Side-chain preferences of a minibinder against a NIPSNAP domain-containing protein

An arginine projects from a helix of the target, a NIPSNAP domain-containing protein from Pseudomonadota, into a cluster of acidic binder residues, with a binder tryptophan lying alongside. The rest of the site spans neighbouring helices, a short loop and an exposed strand edge.

Target sequence: MKIMTKFAAISTMMGTMALAQPAFAQLEAYQDYNINEATSIVTTVKVDSNMIDYYLEGLRSTWAPSNDLAIGLGQMEGYSIFVSALPNSGAFNVVLVTNFKSTADLAPSKARNDAFMEKWGKEQQKLSRKTSKGYPDIRTITGSYMMNEVTFVKEEE

Starting minibinder, 67 residues: GADKAWDMKENATTVESAEAALEMTLEKMDSTDEVKENARQRVEAIKESGKHVVEGIKEVVFTILFT

Co-folded model of the target and the binder:
């Protein structure tokens, strides 16, 4: 019985020893999953009770238009705002995301900065300064992250 | 507060003045110490690269002041 099990598993145990070798398979990068160049900046924010609508108005009038400009210039791929359905729970209740083709898009660039500032203009800068003055009274930035997308390798051709 | 950080950022022309704008921004920023330290580490990486350092630091300040 045990010897026959070992020989069935040599045939099958070349298969079964290969099948039984790892009790816990460990995935390998770029064989089982990709770490993609697509890069996201994620900011977590705790907005004070009953201040989420006020904070969102600030974002709508400043942060979102600045992202729209960056997208139109090809400097950013997109952005998202998430709010918690349970805003009084947990360490944060708002998440801000900006998406880039790669981490290289975040390296310092005079050309990127100049192109953005040329179109952003003084009126938008003035509004941004005014709006940002109120933020410390209504929210705390709780985290800042630079993230790369992961996708699983598909076995289909 | 935030007005001073904006003014220091807009007037910065050297690495030292850009770093001063960063520290003013972080002082006025309502955030965790971890977030502030992440920003300092980002700036140290920019300085280590040696490329467009003043502009890079000012961009970090700008991003912080927007959020």
């Amino acid at each position: 019985m045990k010897i026959m099990t070992k020989f069935a598993a040599i045939s099958t145990m070349m298969g079964t020893m290969a099948l039984a070798q790892p009790a816990f398979a460990q995935l390998e990068a770029y064989q089982d999953y990709n770490i993609n160049e697509a890069t996201s900046i994620v900011t977590t924010v705790k907005v004070d009770s009953n201040m989420i609508d006020y904070y969102l108005e600030g974002l709508r009038s400043t942060w979102a238009p600045s992202n729209d400009l960056a997208i139109g210039l090809g400097q950013m791929e997109g952005y998202s705002i998430f709010v918690s359905a349970l805003p009084n729970s947990g360490a944060f209740n708002v998440v801000l995301v900006t998406n880039f083709k790669s981490t290289a898009d975040l390296a310092p660039s005079k050309a990127r900065n100049d192109a953005f500032m040329e179109k952003w203009g003084k009126e938008q800068q003035k509004l941004s300064r005014k709006t940002s003055k109120g933020y410390p009274d209504i929210r705390t930035i709780t985290g800042s992250y630079m993230m790369n997308e992961v996708t699983f390798v598909k076995e289909e051709e | 507060g935030a007005d001073k950080a904006w003014d220091m950022k807009e007037n910065a022309t050297t690495v030292e003045s850009a770093e001063a704008a960063l520290e003013m921004t972080l002082e006025k920023m309502d955030s965790t110490d971890e977030v502030k330290e992440n920003a300092r580490q980002r700036v140290e990486a920019i300085k280590e690269s040696g490329k467009h350092v003043v502009e890079g630091i000012k961009e970090v300040v700008f991003t912080i002041l927007f959020t």

The binder's first helix meets this arginine, Arg129, while the loop after its second helix pairs with the target strand at Ile141. Its third helix lies near target Pro108, and its fourth faces target Trp63, Phe116 and Trp120. All structures and outcomes here are model predictions, and experiments might show otherwise. Each variant is compared with the template, the best design up to that point.

1. The mutation A2L enlarges binder Ala2, which rests against target Lys133 at the start of the first helix. It is predicted to be highly advantageous, and the variant becomes the template. Leu2 reaches target Ser132 and Pro136, and binder Met29 gains a backbone hydrogen bond to target Arg139. The longer nonpolar side chain probably covers surface that a methyl group leaves exposed.

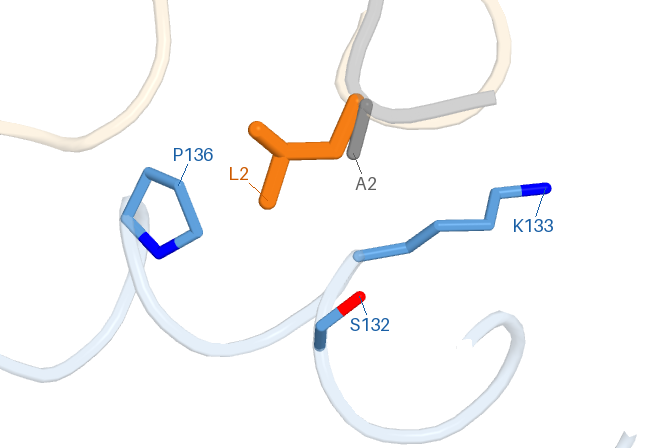
A2L, with the old side chain in gray, the new one in orange, and target Ser132, Lys133 and Pro136 in blue. Each close-up shows one of several predicted models, with close polar atoms joined by dashes; a bond that most other predictions lack is treated as absent in the text.

2. In the binder's third helix, I46V shortens an isoleucine that lies against target Pro108. The variant is expected to be a much weaker binder and is set aside. It cannot be placed reliably on the target, so its contacts are unknown, but the fit against the proline ring may depend on isoleucine's extra carbon.

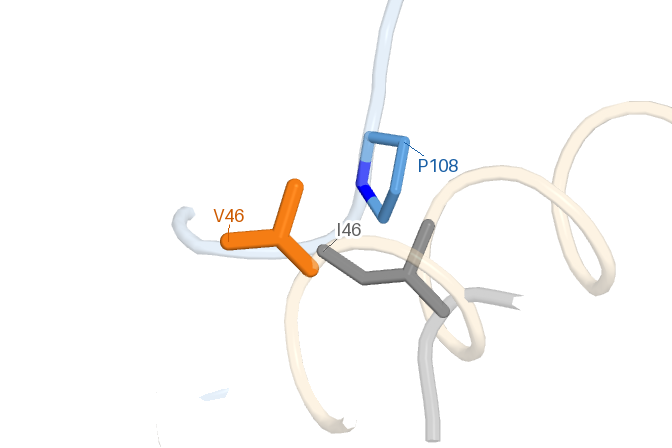
I46V laid onto the template's pose, beside target Pro108.

3. Binder Lys28, in the second helix, only grazes target Pro136, and K28T replaces it with a short, neutral residue. The mutation is predicted to be tolerated, without a gain that would change the template. Threonine makes the same marginal contact, suggesting that neither length nor charge matters much here.

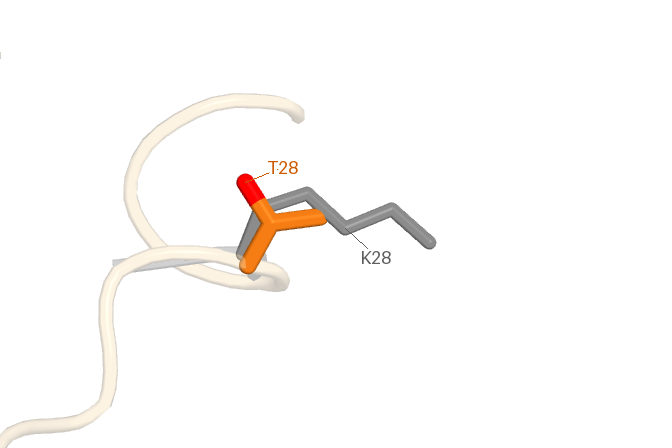
K28T, with no target residue near enough to be drawn.

4. The mutation R42W puts an aromatic ring in the third helix, where binder Arg42 hydrogen-bonds to the backbone of target Leu106. A weaker binder is expected, and arginine stays. Trp42 settles against target Met146 but loses the hydrogen bond, and the new nonpolar contact apparently fails to compensate.

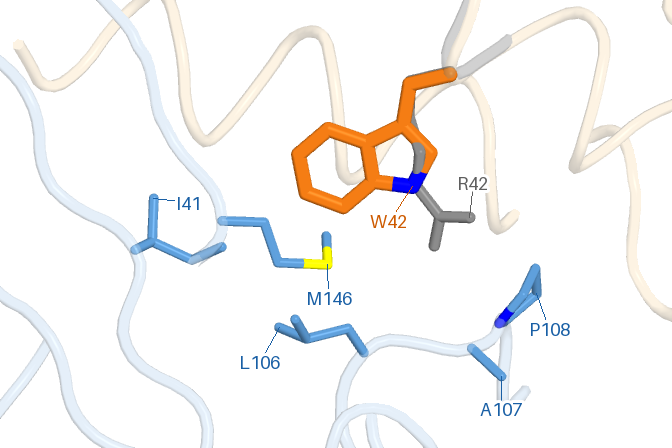
R42W among target Ile41, Leu106, Ala107, Pro108 and Met146.

5. On the fourth helix, binder Glu59 forms a salt bridge with target Arg112. Exchanging it for tyrosine, E59Y, is predicted to be damaging and is not carried forward. Tyr59 finds no lasting partner on the target, so the likely cost is a charge pair lost with nothing in its place.

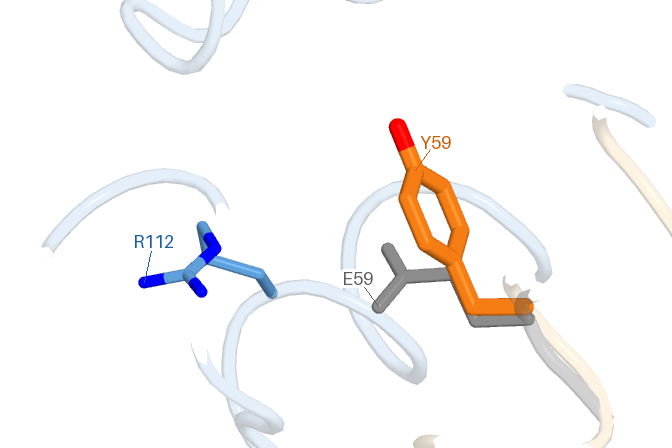
E59Y and target Arg112.

6. Binder Ser31 touches target Ile141 from the strand-pairing loop, and S31W gives it the largest side chain available. The predicted effect is severely damaging, leaving the template as it is. No dependable bound arrangement emerges. The broad, rigid indole may be hard to accommodate where the neighbouring residues must bond to the target backbone.

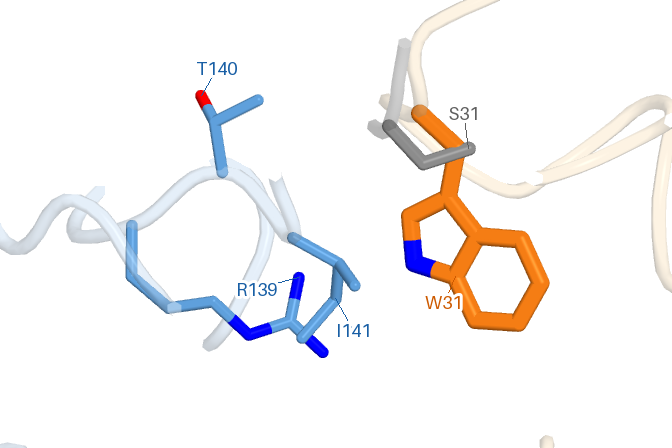
S31W beside target Arg139, Thr140 and Ile141.

7. With R42K, the binder keeps a positive charge at the position that bonds to the backbone of target Leu106. This variant is expected to be a far weaker binder and is dropped. Its placement is too uncertain to assign contacts. Since neither lysine nor tryptophan substitutes, the position probably relies on the reach and hydrogen-bonding geometry of arginine's guanidinium group.

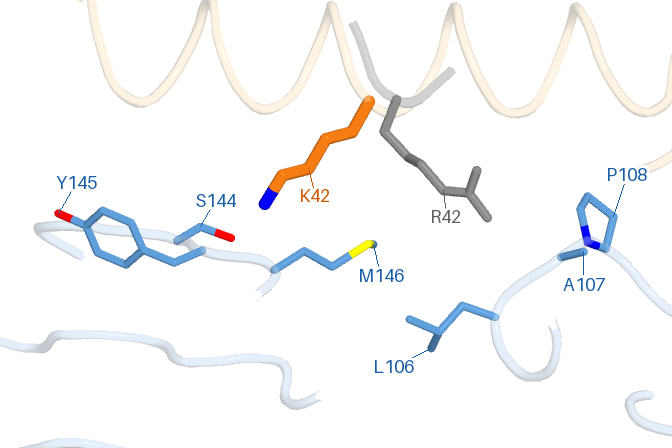
R42K laid onto the template's pose, near target Leu106 to Pro108 and Ser144 to Met146.

8. Near the end of the fourth helix, L65S puts a small polar residue in place of binder Leu65, which brushes target Ser132 and Tyr135. The mutation is predicted to be very damaging, so leucine is retained. The variant has no well-defined docking position, and leucine's light contacts do not explain so large a loss. It may instead support the binder's own fold.

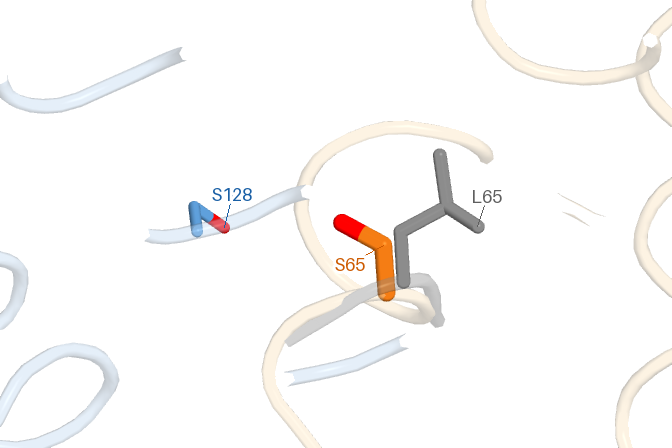
L65S near target Ser128.

9. Binder Glu10, in the first helix, hydrogen-bonds to target Gln125 and forms a salt bridge with Arg129. Trimming it through E10A is predicted to be tolerated, and the template stands. Alanine has no persistent contact with the target. The glutamate may be dispensable because binder Asp3 and Asp7 also pair with that arginine.

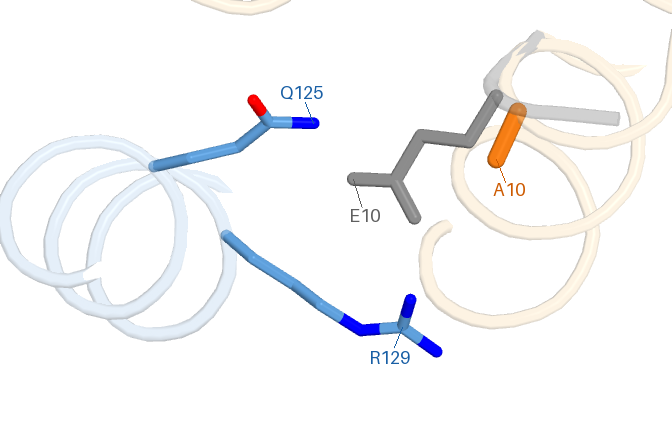
E10A with target Gln125 and Arg129.

10. The mutation W6H shrinks the ring of binder Trp6, which lies along target Gln125, Ser128 and Arg129 and hydrogen-bonds to Ser132. A much weaker binder is expected, and the variant is discarded. The modelled complex is too uncertain to interpret. Histidine is aromatic and can form hydrogen bonds, but is probably too small to span this stretch of target helix.

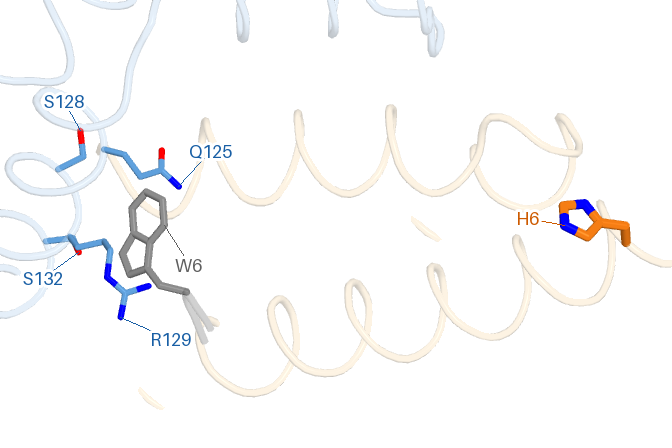
W6H laid onto the template's pose, with target Gln125, Ser128, Arg129 and Ser132.

11. In the first helix, D3E lengthens binder Asp3, the salt-bridge partner of target Arg129 and Lys133. Predicted binding is essentially unchanged, and aspartate remains. Glu3 still rests against Lys133 but makes neither bridge, which suggests that these particular charge pairs add little, perhaps because water competes for them.

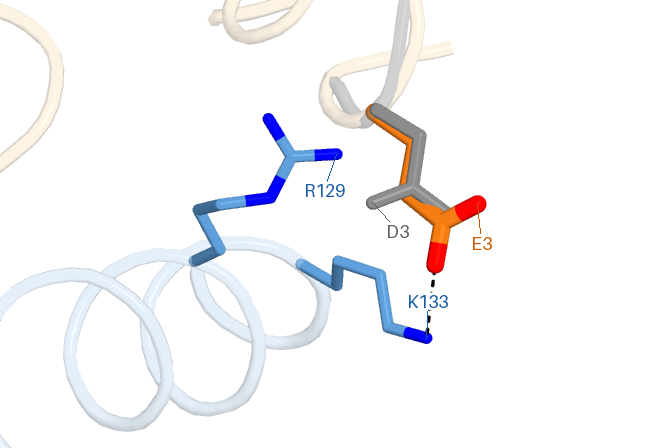
D3E with target Arg129 and Lys133.

12. The binder's terminal Thr67 contacts target Leu96 and bonds through its backbone to Tyr55 and Arg139. The mutation T67Q is predicted to be tolerated but is not adopted. Glutamine preserves those interactions and adds packing and a hydrogen bond with target Thr43. Any benefit may be offset by the cost of immobilising a flexible polar side chain.

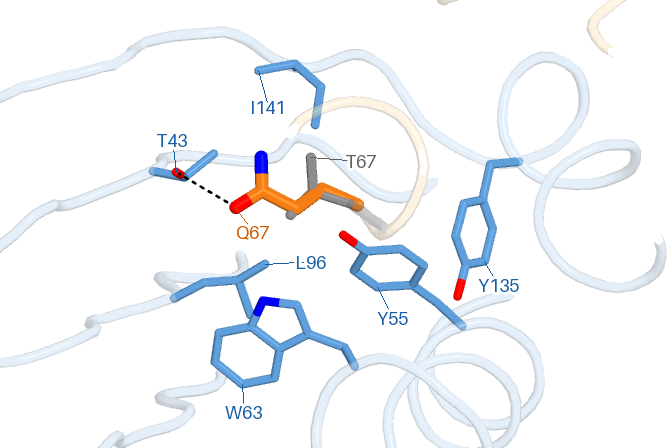
T67Q among target Thr43, Tyr55, Trp63, Leu96, Tyr135 and Ile141.

13. A small, branched residue takes the place of binder Trp6 in W6T, removing the indole that covers the target helix from Gln125 to Ser132. This is predicted to be strongly damaging, and tryptophan is kept. Thr6 touches only target Arg129. Binder Leu2 also loses target Ser132, and binder Met29 loses Arg139 and Ile141, so the large ring appears to help seat the surrounding interface.

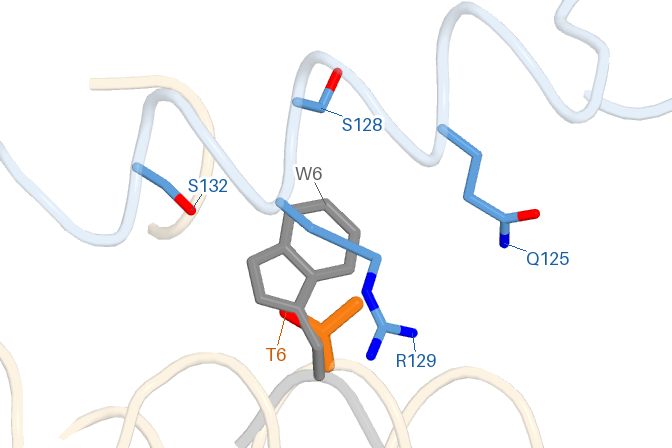
W6T facing target Gln125, Ser128, Arg129 and Ser132.

14. On the fourth helix, F62V removes the ring that binder Phe62 sets against target Phe116 and Met117. The variant is expected to be a weaker binder and goes no further. Valine holds no stable contact with the target, and binder Met29 loses its backbone bond to target Arg139. Although hydrophobic, valine seems too short to reach this patch.

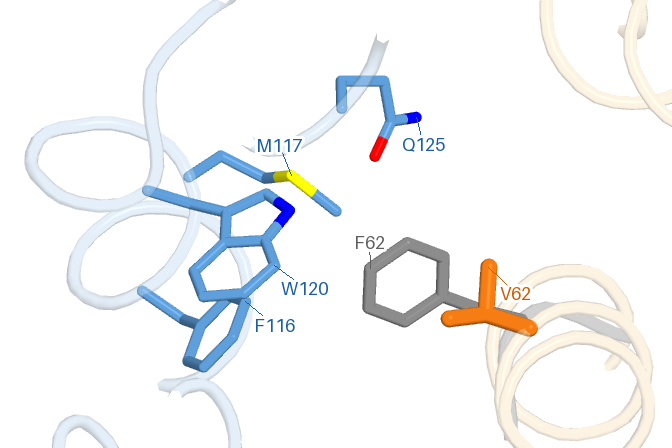
F62V with target Phe116, Met117, Trp120 and Gln125.

15. The mutation S31L introduces an aliphatic side chain where binder Ser31 meets target Ile141. It is predicted to be advantageous and joins A2L in the template. Leu31 keeps the Ile141 contact, while binder Met29 trades Ile141 for target Tyr135 and Pro136. Binder Trp6 gains packing with target Ser132, and binder Asp3 loses packing with Lys133. Leucine plausibly offers Ile141 a better nonpolar partner without tryptophan's bulk, though the shifts nearby may also contribute.

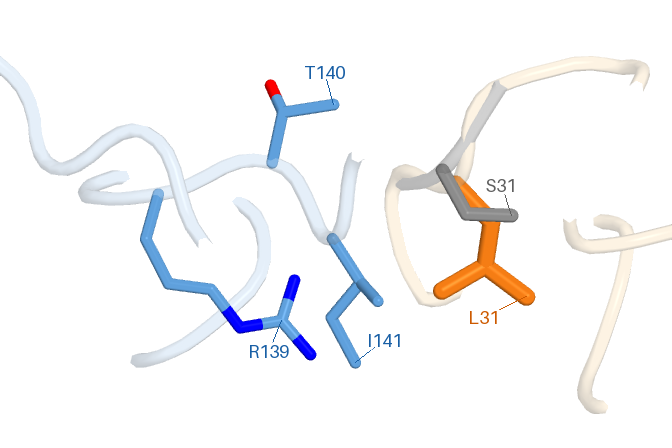
S31L beside target Arg139, Thr140 and Ile141.

16. Binder Asp30 lies against target Pro136 and Thr140, hydrogen-bonds to Thr140, and uses its backbone to bond with Arg139 and Ile141. Neutralising it through D30N is predicted to be tolerated, with no change of template. Asparagine keeps these contacts and adds bonds to the backbone of Pro136 and Arg139, while binder Thr32 loses its bond to the backbone of target Thr142. Gains and losses may cancel, and the charge seems unnecessary.

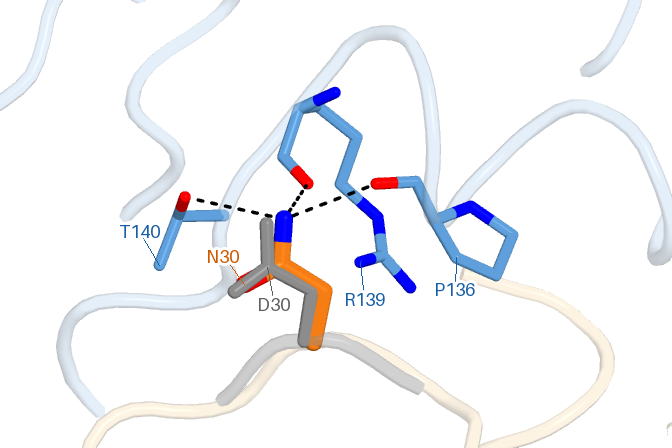
D30N with target Pro136, Arg139 and Thr140.

17. At the end of the fourth helix, F66L reduces binder Phe66, which nestles among target Thr62, Trp63, Ser66, Trp120 and Ser128. The variant is expected to be a stronger binder and becomes the template. Leu66 only skims target Leu59, Thr62, Trp63, Ser66, Ser128 and Tyr135, but binder Phe62 now reaches target Trp120. Leucine's own contacts do not explain the gain; it may relieve crowding and let the neighbouring ring settle more closely.

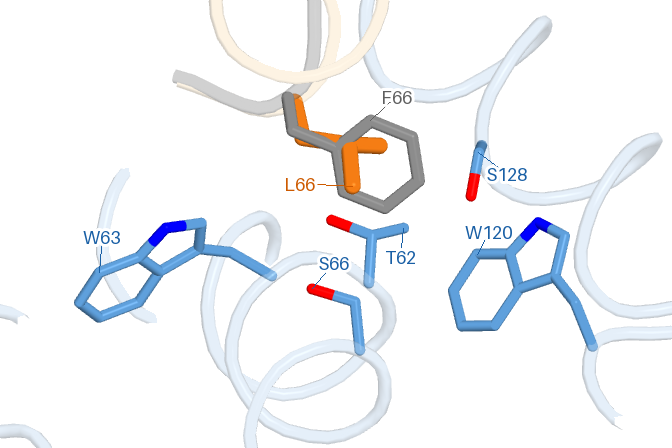
F66L among target Thr62, Trp63, Ser66, Trp120 and Ser128.

18. The mutation H52G removes the side chain of binder His52, a loop residue lying across target Pro108, Ser109 and Lys110. About equal binding is predicted, and the template keeps histidine. Glycine retains only faint contact with Pro108 and Lys110. Either the histidine's packing is worth little, or glycine's backbone freedom suits the loop well enough to compensate.

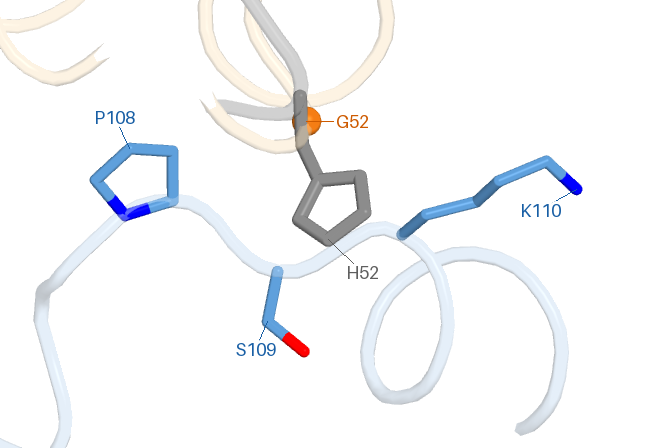
H52G beside target Pro108, Ser109 and Lys110.

19. With D30H, an imidazole replaces the carboxylate of binder Asp30, next to target Pro136 and the strand from Arg139 to Ile141. The mutation is predicted to be tolerated and is not carried forward. Like asparagine, histidine preserves the existing contacts and adds hydrogen bonds to the backbone of Pro136 and Arg139. The interactions shared by all these residues, notably the backbone pairing, probably matter more than side-chain identity.

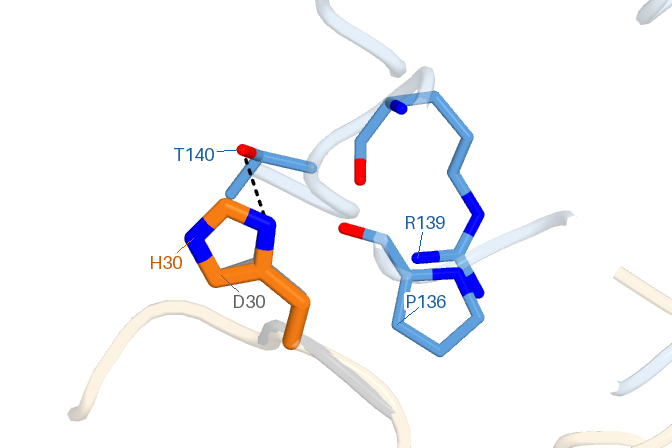
D30H with target Pro136, Arg139 and Thr140.

The best design of the series carries A2L, S31L and F66L. It is expected to be a far stronger binder than the starting design, and its interface is modelled with confidence.

Final sequence: GLDKAWDMKENATTVESAEAALEMTLEKMDLTDEVKENARQRVEAIKESGKHVVEGIKEVVFTILLT

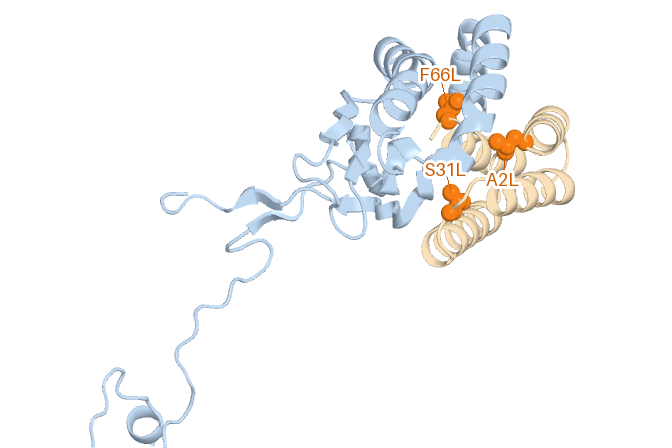
The whole final complex, with the target in pale blue, the binder in pale orange, and the side chains changed by A2L, S31L and F66L as orange spheres.

Against this target, the predictions favor nonpolar side chains of carefully matched size. The interface appears to rest on binder Trp6 along the target's Arg129 helix, binder Ile46 against target Pro108, and binder Phe62 against target Phe116, Met117 and Trp120. Leucine is favored at binder position 2 near target Pro136, at position 31 beside target Ile141, and at position 66, where it outranks the larger phenylalanine. It is also worth keeping at position 65, despite making little direct contact.

Among polar residues, the predictions favor binder Arg42 for the backbone of target Leu106 and binder Glu59 opposite target Arg112. The backbone pairing of binder residues 30 and 32 with target Ile141 persists in the final design, though no variant tests it directly. Binder positions 3, 10, 28, 30, 52 and 67 accept the single mutations tried, and added hydrogen bonds at 30 or 67 bring no clear predicted gain. The changes to avoid are smaller side chains at 6, 46 and 62, serine at 65, tryptophan at 31, loss of the acid at 59, and replacement of Arg42, even by lysine.